Designing a nanobody against UPF0102 protein GXX47_01370

The target, UPF0102 protein GXX47_01370 from a Bacillota bacterium: MAVNCRQRGDLYEEIAAGYLQGLGYEILARQYRTRRGEIDLVARDGDTIVFVEVKGRQAARFGLPQEAVDRRKQRRILHSAQHFLWSRGLFDWLCRFDVVVIYSTRSGGHQIEHIVGAFDAWS

The starting nanobody: QVQLVESGGGLVQAGGSLRLSCAASGRGLKILSMGWFRQAPGKERDIVAAIEWEDGSTYYADSVKGRFTISRDNAKNTVYLQMNSLKPEDTAVYYCNALLFSRETKLASTSWGQGTQVTVSS

In silico complex, binder last:
Amino acid sequence: MAVNCRQRGDLYEEIAAGYLQGLGYEILARQYRTRRGEIDLVARDGDTIVFVEVKGRQAARFGLPQEAVDRRKQRRILHSAQHFLWSRGLFDWLCRFDVVVIYSTRSGGHQIEHIVGAFDAWS
Amino acid sequence: QVQLVESGGGLVQAGGSLRLSCAASGRGLKILSMGWFRQAPGKERDIVAAIEWEDGSTYYADSVKGRFTISRDNAKNTVYLQMNSLKPEDTAVYYCNALLFSRETKLASTSWGQGTQVTVSS
């Protein structure tokens, strides 16, 4: 049975959410969409709102260094993050942008790399 | 740190207009957005309007749509709120707000102006 890209992305987001919850984060939103972009997960880490991009890597055979999120993607994420803050009245919070990379192992398990503070806003 | 300096508040008759200004100054932080919030006596502080700094996208609370216009001047790091057709219900302290990003800490945070009183008499 083939799993489409959306179903696989949903799985990776569930894995990432569970990982963040295990760190003590509270999940505030999943797949938060605006007209100009989407945020995979929004979480709270203490006094900080964390906007999370989730990446999947199906084959760990290359083990390559993670590439930065490109600037156009960063801007779309930032736009959606600002909208989230405005619509939810979250005006006195610190905010951070993280990446969580899900690596599928050959045995069917997953390994996780969490990159804290992964993007510059506006540059 | 960034400082927000507000101006333009005052007393005005219902149906009148006011223009608020807020200039951001300082170093080491990048403006992501600026906006205006208001707090009436006994009420929570609510968003009025906001503008995304890079592309100029705007947001308005339903209660002010069609009457208020937010704009910015990127060169002066200044946000404006043109308030037309003012009603007594618009009476509040208006606060300038900026969402700021630090490359050093990789965190975004907010800064607030001191607030300016707007009073609309009937």

The target site includes a helical face carrying Arg75, Leu78, His79, Gln82, His83 and Trp86, a loop around Phe91, a strand containing Cys95, and a stretch near Asp120. Residues are numbered sequentially along each chain. Every structure and outcome here comes from computational prediction, and no binding has been measured. Each trial changes the nanobody and is compared with the parent sequence, the best design up to that point.

1. What happens with Lys30→Arg in CDR1 and Glu54→Ile in CDR2? The pair comes out ahead in the prediction and becomes the parent sequence. Arg30 keeps the hydrogen bond to the backbone of target Trp122 but loses lysine's packing there. Ile54 rests against target Arg75 and Trp122, which glutamate only grazed. This added nonpolar contact may help, though the two changes cannot be judged separately.

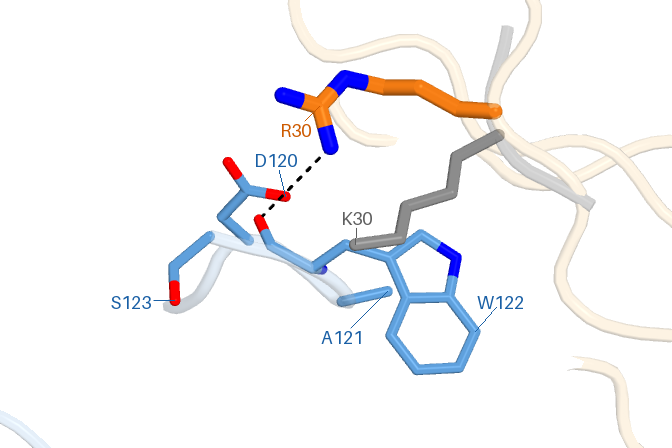
Lys30→Arg near target Asp120 to Ser123, with the old side chain gray, the new one orange and target residues blue. These views use one predicted model apiece and draw its polar contacts as dashes; the text follows the consensus of the predictions, so the two can differ.

2. How does Ser33→Arg in CDR1 fare? Predicted affinity falls sharply, and the change is dropped. Serine hydrogen bonds to target Gln82 and sits against Trp86. With arginine, the complex cannot be placed reliably, so a poor fit for the long, charged side chain is only a guess.

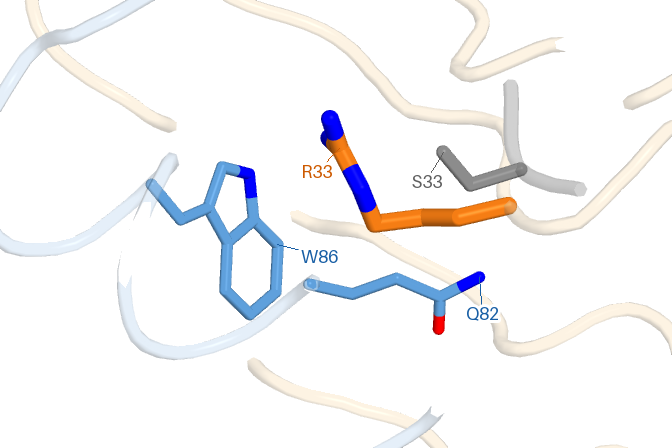
Ser33→Arg beside target Gln82 and Trp86.

3. What does Ser57→Asn in CDR2 do? It is expected to enhance affinity and joins the parent sequence. Asparagine retains serine's hydrogen bond to target Arg36 and adds packing against it, while the nanobody's Asp55 switches its salt bridge from Arg36 to target Arg75. The larger amide may fill this polar spot better.

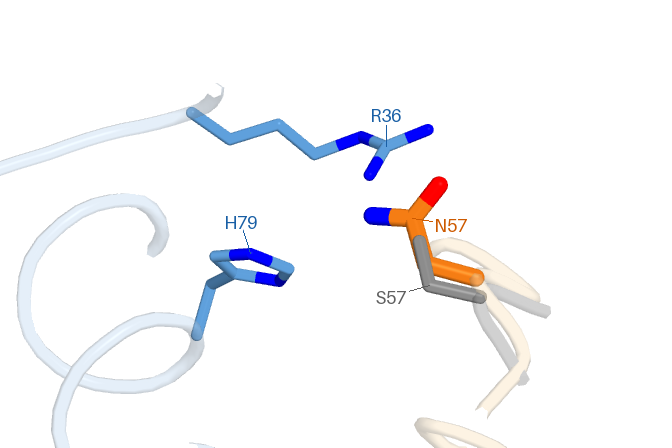
Ser57→Asn with target Arg36 and His79.

4. What follows from Arg30→Asn and Ser33→Ala, both in CDR1? The design comes out behind in the prediction and is set aside. The shorter Asn30 hardly reaches target Trp122. Ala33 still lies against target Trp86 but has no hydroxyl to bond with Gln82, and the nanobody's Tyr59 loses contact with target His83. Any of these losses could contribute.

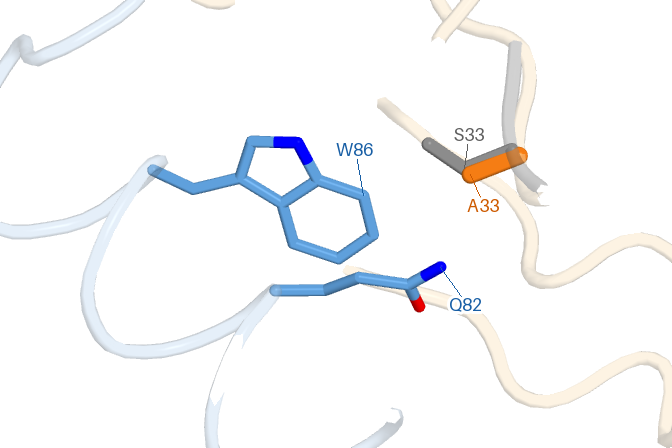
Ser33→Ala beside target Gln82 and Trp86.

5. What about Ile54→Asp in CDR2 with Ala108→His in CDR3? The combination is predicted to be very damaging and is discarded. In the parent sequence, Ile54 only brushes target Arg75, while Ala108 forms a backbone-to-backbone hydrogen bond with target Cys95. The variant has no dependable modelled arrangement, so contacts cannot say which change is responsible.

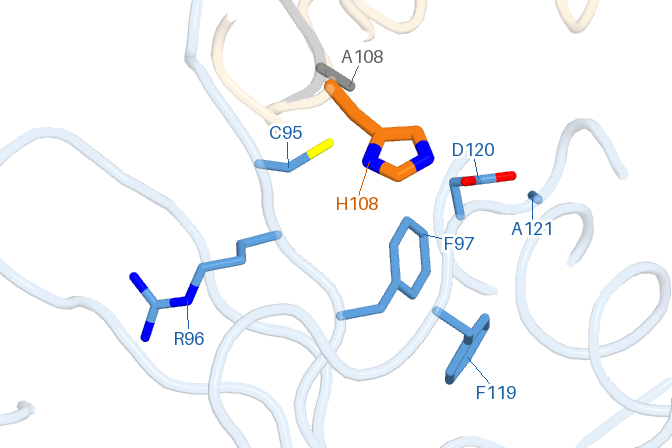
Ala108→His near target Cys95, Arg96, Phe97 and Asp120.

6. Do Arg30→Lys in CDR1 and Thr110→Ser in CDR3 make a difference? Predicted affinity is essentially unchanged, and the parent sequence stays. Lys30 makes less contact with target Trp122 than arginine does. Ser110 preserves the hydrogen bond to the backbone of target Phe91 but, lacking threonine's methyl group, no longer packs there. Both lost contacts appear dispensable.

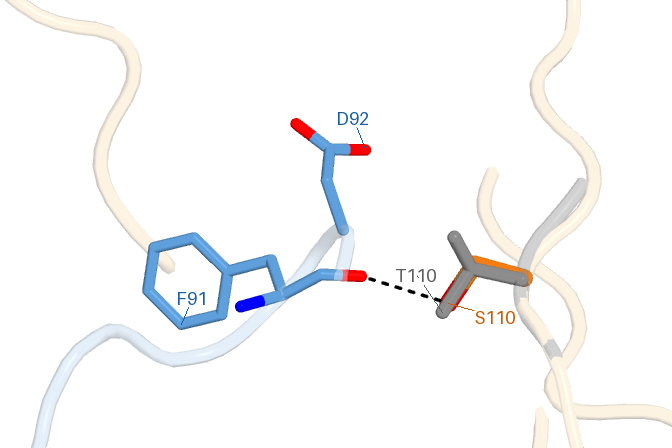
Thr110→Ser beside target Phe91 and Asp92.

7. What is the effect of Tyr59→Leu in CDR2? It is expected to reduce affinity and is not kept. Tyrosine lies against the target's His83 and Trp86, whereas leucine only skims His83. A broad aromatic ring probably covers these two helix residues better than a shorter aliphatic group.

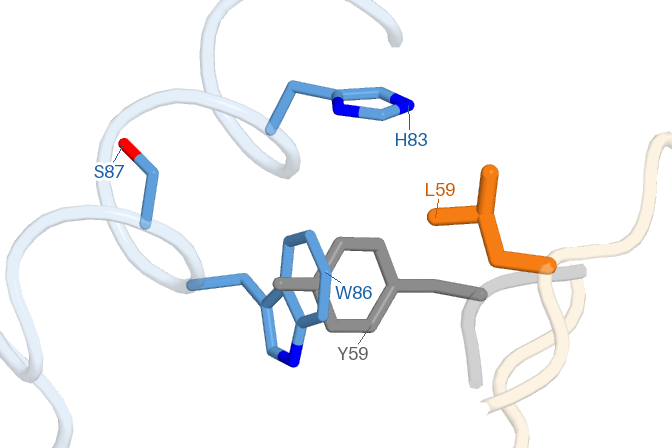
Tyr59→Leu with target His83, Trp86 and Ser87.

8. Where does Ser33→Val in CDR1 leave the design? It comes out far behind in the prediction, so serine stays. Valine packs against target Leu78 and Gln82, giving up the hydrogen bond to Gln82 and the contact with Trp86. Its branch right beside the backbone may fit awkwardly, although the contacts alone do not explain so large a drop.

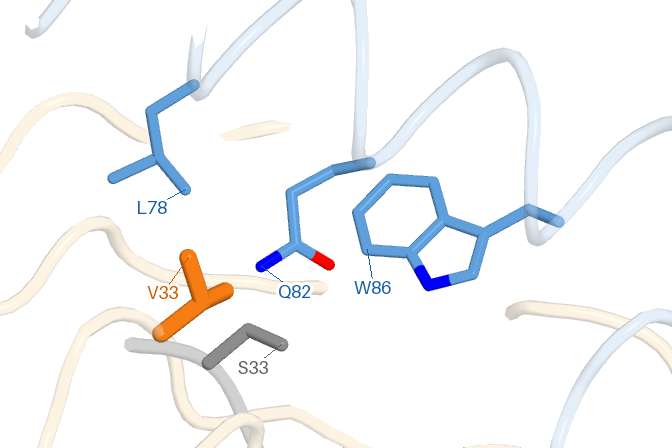
Ser33→Val among target Leu78, Gln82 and Trp86.

9. How do Ser33→Leu in CDR1 and Thr110→Trp in CDR3 perform together? Predicted affinity rises, and both enter the parent sequence. Leu33 packs against target Gln82 in place of serine's hydrogen bond and Trp86 contact. Trp110 spreads over target Phe91 and Asp92, and the hydrogen bond moves from the backbone of Phe91 to that of Trp93.

Elsewhere, the nanobody's Glu52 gains packing on target Gln82 as Leu99 loses it, and Asn57 shifts from target Arg36 to a hydrogen bond with His79. The large indole plausibly suits the aromatic loop, but neither change is tested alone.

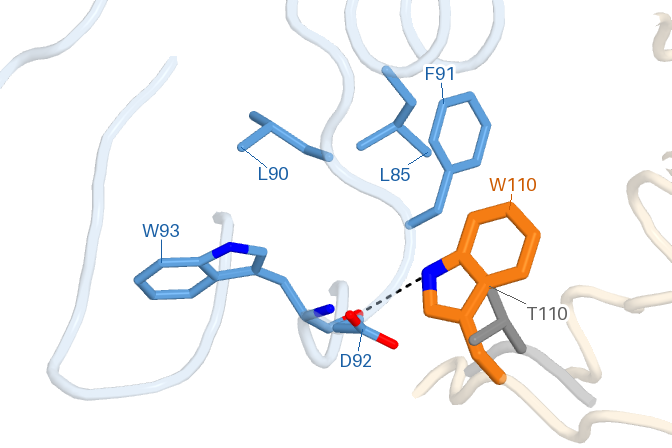
Thr110→Trp near target Leu85, Phe91, Asp92 and Trp93.

10. What comes of Asn57→Asp in CDR2 with Leu99→Gly in CDR3? The pair is expected to reduce affinity greatly and is dropped. Asp57 loses the hydrogen bond to target His79, and Gly99 gives up leucine's light touch on target Leu85 and Cys95. Despite some new packing elsewhere, the nanobody's Ile47, Glu52 and Tyr59 lose contacts. The missing amide or a more flexible CDR3 could be the cause.

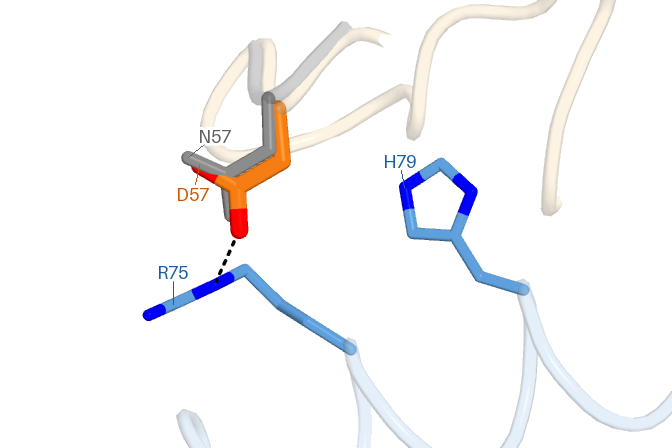
Asn57→Asp near target Arg75 and His79, with the old binder laid onto the new pose.

11. How does Ala108→Val in CDR3 turn out? It is predicted to be highly damaging, and alanine remains. Valine keeps the backbone bond to target Cys95 and adds packing on Cys95 and Phe97. However, the nanobody's Asn57 and Tyr59 lose target His79 and His83, and Trp110 moves its hydrogen bond from target Trp93 to Phe91. Valine's shape may nudge the whole nanobody out of position.

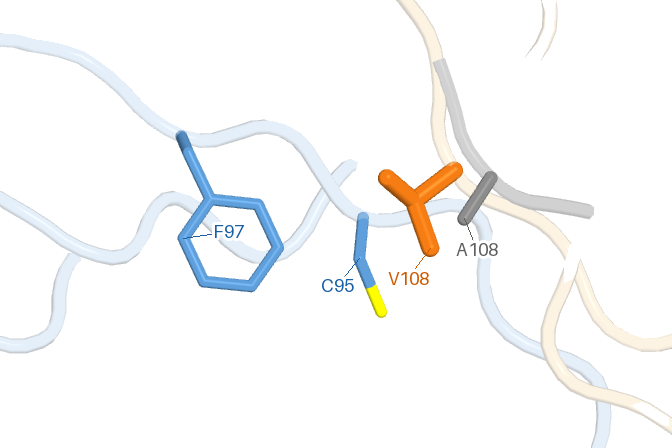
Ala108→Val against target Cys95 and Phe97.

12. And Ala108→Val combined with Trp110→Tyr, also in CDR3? Predicted affinity again falls steeply, and neither is kept. The parent sequence holds target Cys95 through Ala108 and the Phe91 loop through Trp110, but this variant yields no trustworthy pose. Since valine alone causes a large predicted loss, tyrosine's own effect is unknown.

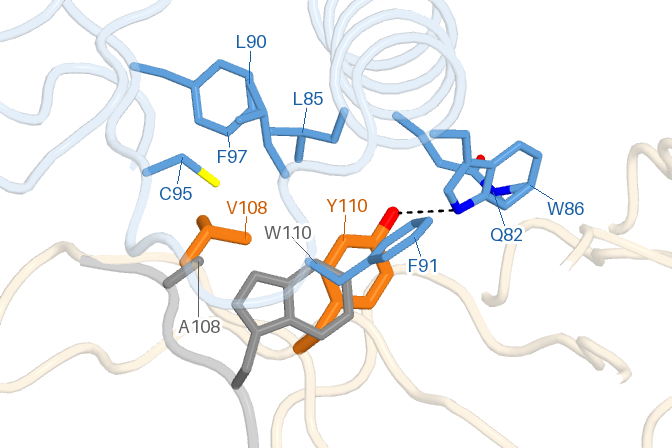
Trp110→Tyr and Ala108→Val near target Trp86, Phe91, Cys95 and Phe97.

13. What do Phe101→Tyr and Ala108→Leu in CDR3 bring? They are predicted to be tolerated without gain, so the parent sequence stands. Tyr101 packs on target Phe119 and Asp120, which phenylalanine barely reaches, and hydrogen bonds to Asp120. Leu108 keeps the backbone bond and touches target Cys95 and Phe97, as valine does. Leucine branches farther from the backbone, which may ease the fit, though Tyr101 could be masking a cost.

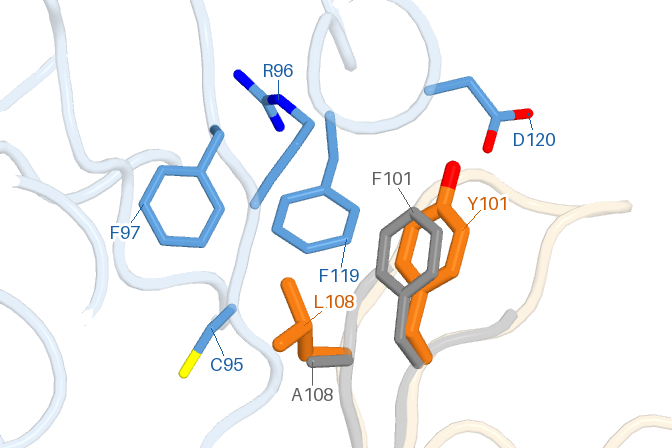
Ala108→Leu and Phe101→Tyr with target Cys95, Phe97, Phe119 and Asp120.

14. What results from Asn57→Ser in CDR2 and Ala108→Ile in CDR3? The design lands far behind in the prediction and is discarded. Ser57 bonds to target Arg36 instead of His79. Ile108 keeps the backbone bond and packs on target Cys95 and Phe97, while the nanobody's Tyr59 loses target His83. Isoleucine shares valine's beta branch, a plausible cause, but Ser57 also undoes an earlier favorable change.

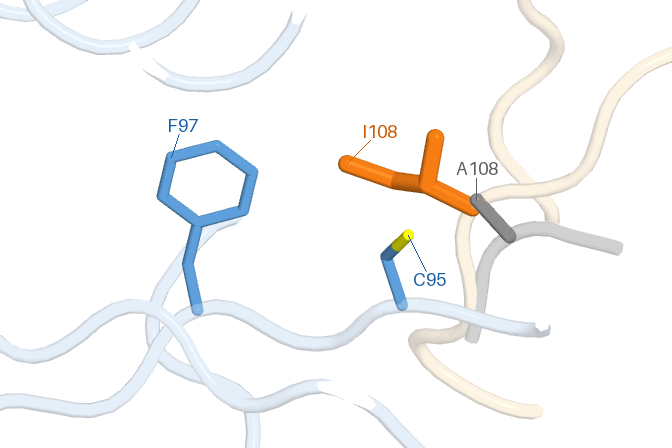
Ala108→Ile against target Cys95 and Phe97.

15. What does Glu52→Tyr in CDR2 do? Predicted affinity drops a long way, and glutamate is retained. Tyrosine packs along target Arg75, Leu78 and His79, trading glutamate's hydrogen bond to His79 for one to Gln82. Meanwhile the nanobody's Ile47, Ala50 and Asn57 lose their respective contacts with target Phe91, Trp86 and His79. The ring seems to make room by displacing the surrounding interface.

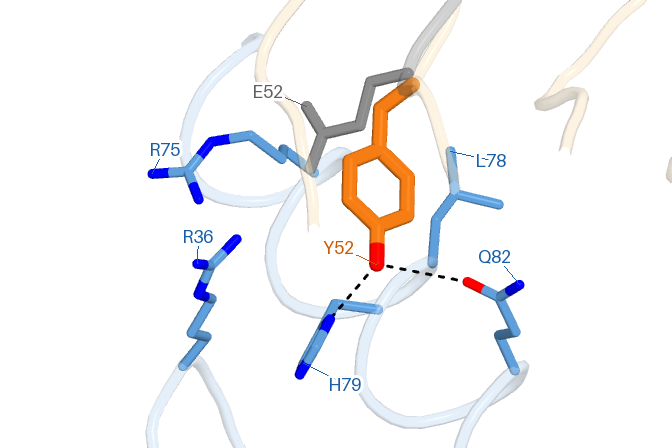
Glu52→Tyr near target Arg75, Leu78, His79 and Gln82, with the old binder laid onto the new pose.

16. How does Ala108→Met in CDR3 compare? It comes out level in the prediction and is not adopted. Methionine preserves the backbone bond to target Cys95 and adds packing on Cys95 and Arg96. Like leucine, it is flexible and has no beta branch, suggesting that shape near the backbone matters more here than size.

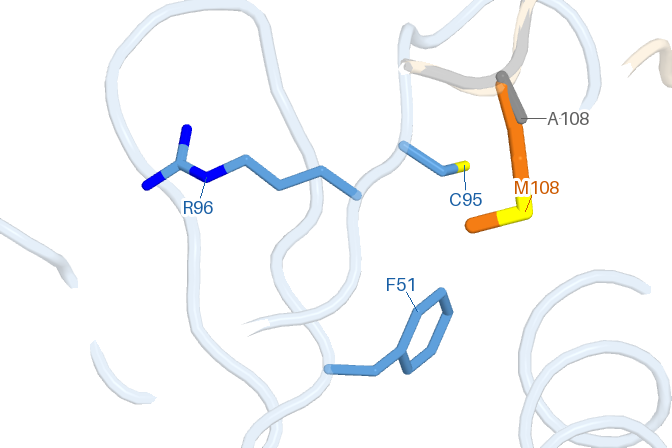
Ala108→Met with target Phe51, Cys95 and Arg96.

17. What happens with Phe101→Trp and Lys106→Glu in CDR3? Predicted affinity holds steady, and the parent sequence is unchanged. Trp101 goes well beyond phenylalanine's light contact, touching target Phe97, Asp120, Ala121 and Trp122 and hydrogen bonding to Asp120. Glu106 stays against target Gly117 but loses lysine's salt bridge to Asp120. The effects may cancel, or both may be small.

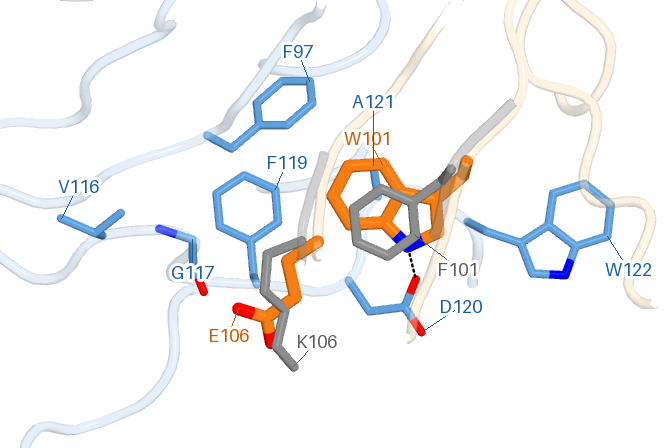
Phe101→Trp and Lys106→Glu near target Phe97, Gly117, Asp120 and Trp122.

18. What about Lys106→Arg in CDR3? It is predicted to be neutral, so lysine stays. Arginine packs on target Gly117 and hydrogen bonds to its backbone, but forms no salt bridge with Asp120. Together with the glutamate variant, this suggests that the bridge is replaceable.

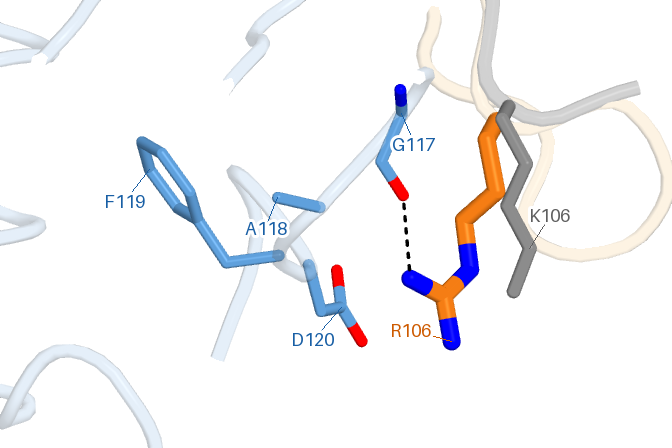
Lys106→Arg beside target Gly117 to Asp120.

The best design overall is the one from trial 9, carrying Lys30→Arg, Ser33→Leu, Glu54→Ile, Ser57→Asn and Thr110→Trp. It comes out far ahead of the start in the prediction, with a confidently modelled interface.

Its sequence: QVQLVESGGGLVQAGGSLRLSCAASGRGLRILLMGWFRQAPGKERDIVAAIEWIDGNTYYADSVKGRFTISRDNAKNTVYLQMNSLKPEDTAVYYCNALLFSRETKLASWSWGQGTQVTVSS

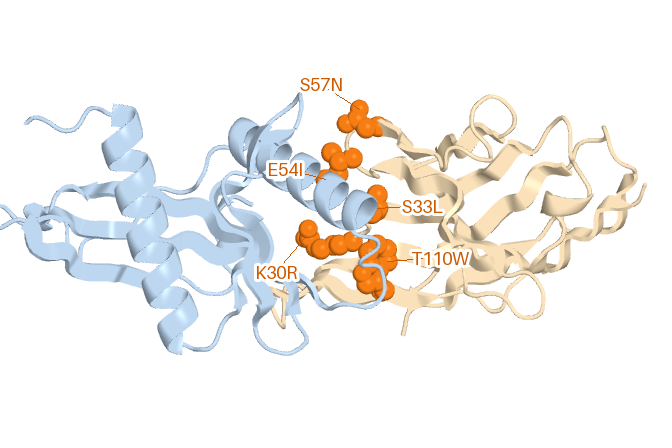
The final complex, with the target pale blue, the nanobody pale orange and side chains that differ from the start as orange spheres.

Along the target's helix, the predictions favor polar partners for His79, supplied by the nanobody's Glu52 and Asn57, and an aromatic ring at position 59 over target His83 and Trp86. Nanobody Asp55 pairs with target Arg75, while Leu32 and Leu33 pack on target Leu78 and Gln82. At the target's Phe91 loop, the predictions favor a large aromatic at position 110, supported by the nanobody's Phe37, Ile47 and Trp112, although Trp110 and Leu33 are only shown to help as a pair. The same caution applies to Arg30 and Ile54.

Position 108 pairs with the backbone of target Cys95, where alanine suffices and methionine or leucine appears tolerated. Near target Asp120, changes at positions 101 and 106 bring no predicted gain. The predictions argue against beta-branched residues at 33 and 108, arginine at 33, tyrosine at 52 and leucine at 59. Added local packing tends to come out behind when it costs the established contacts with the target's helix.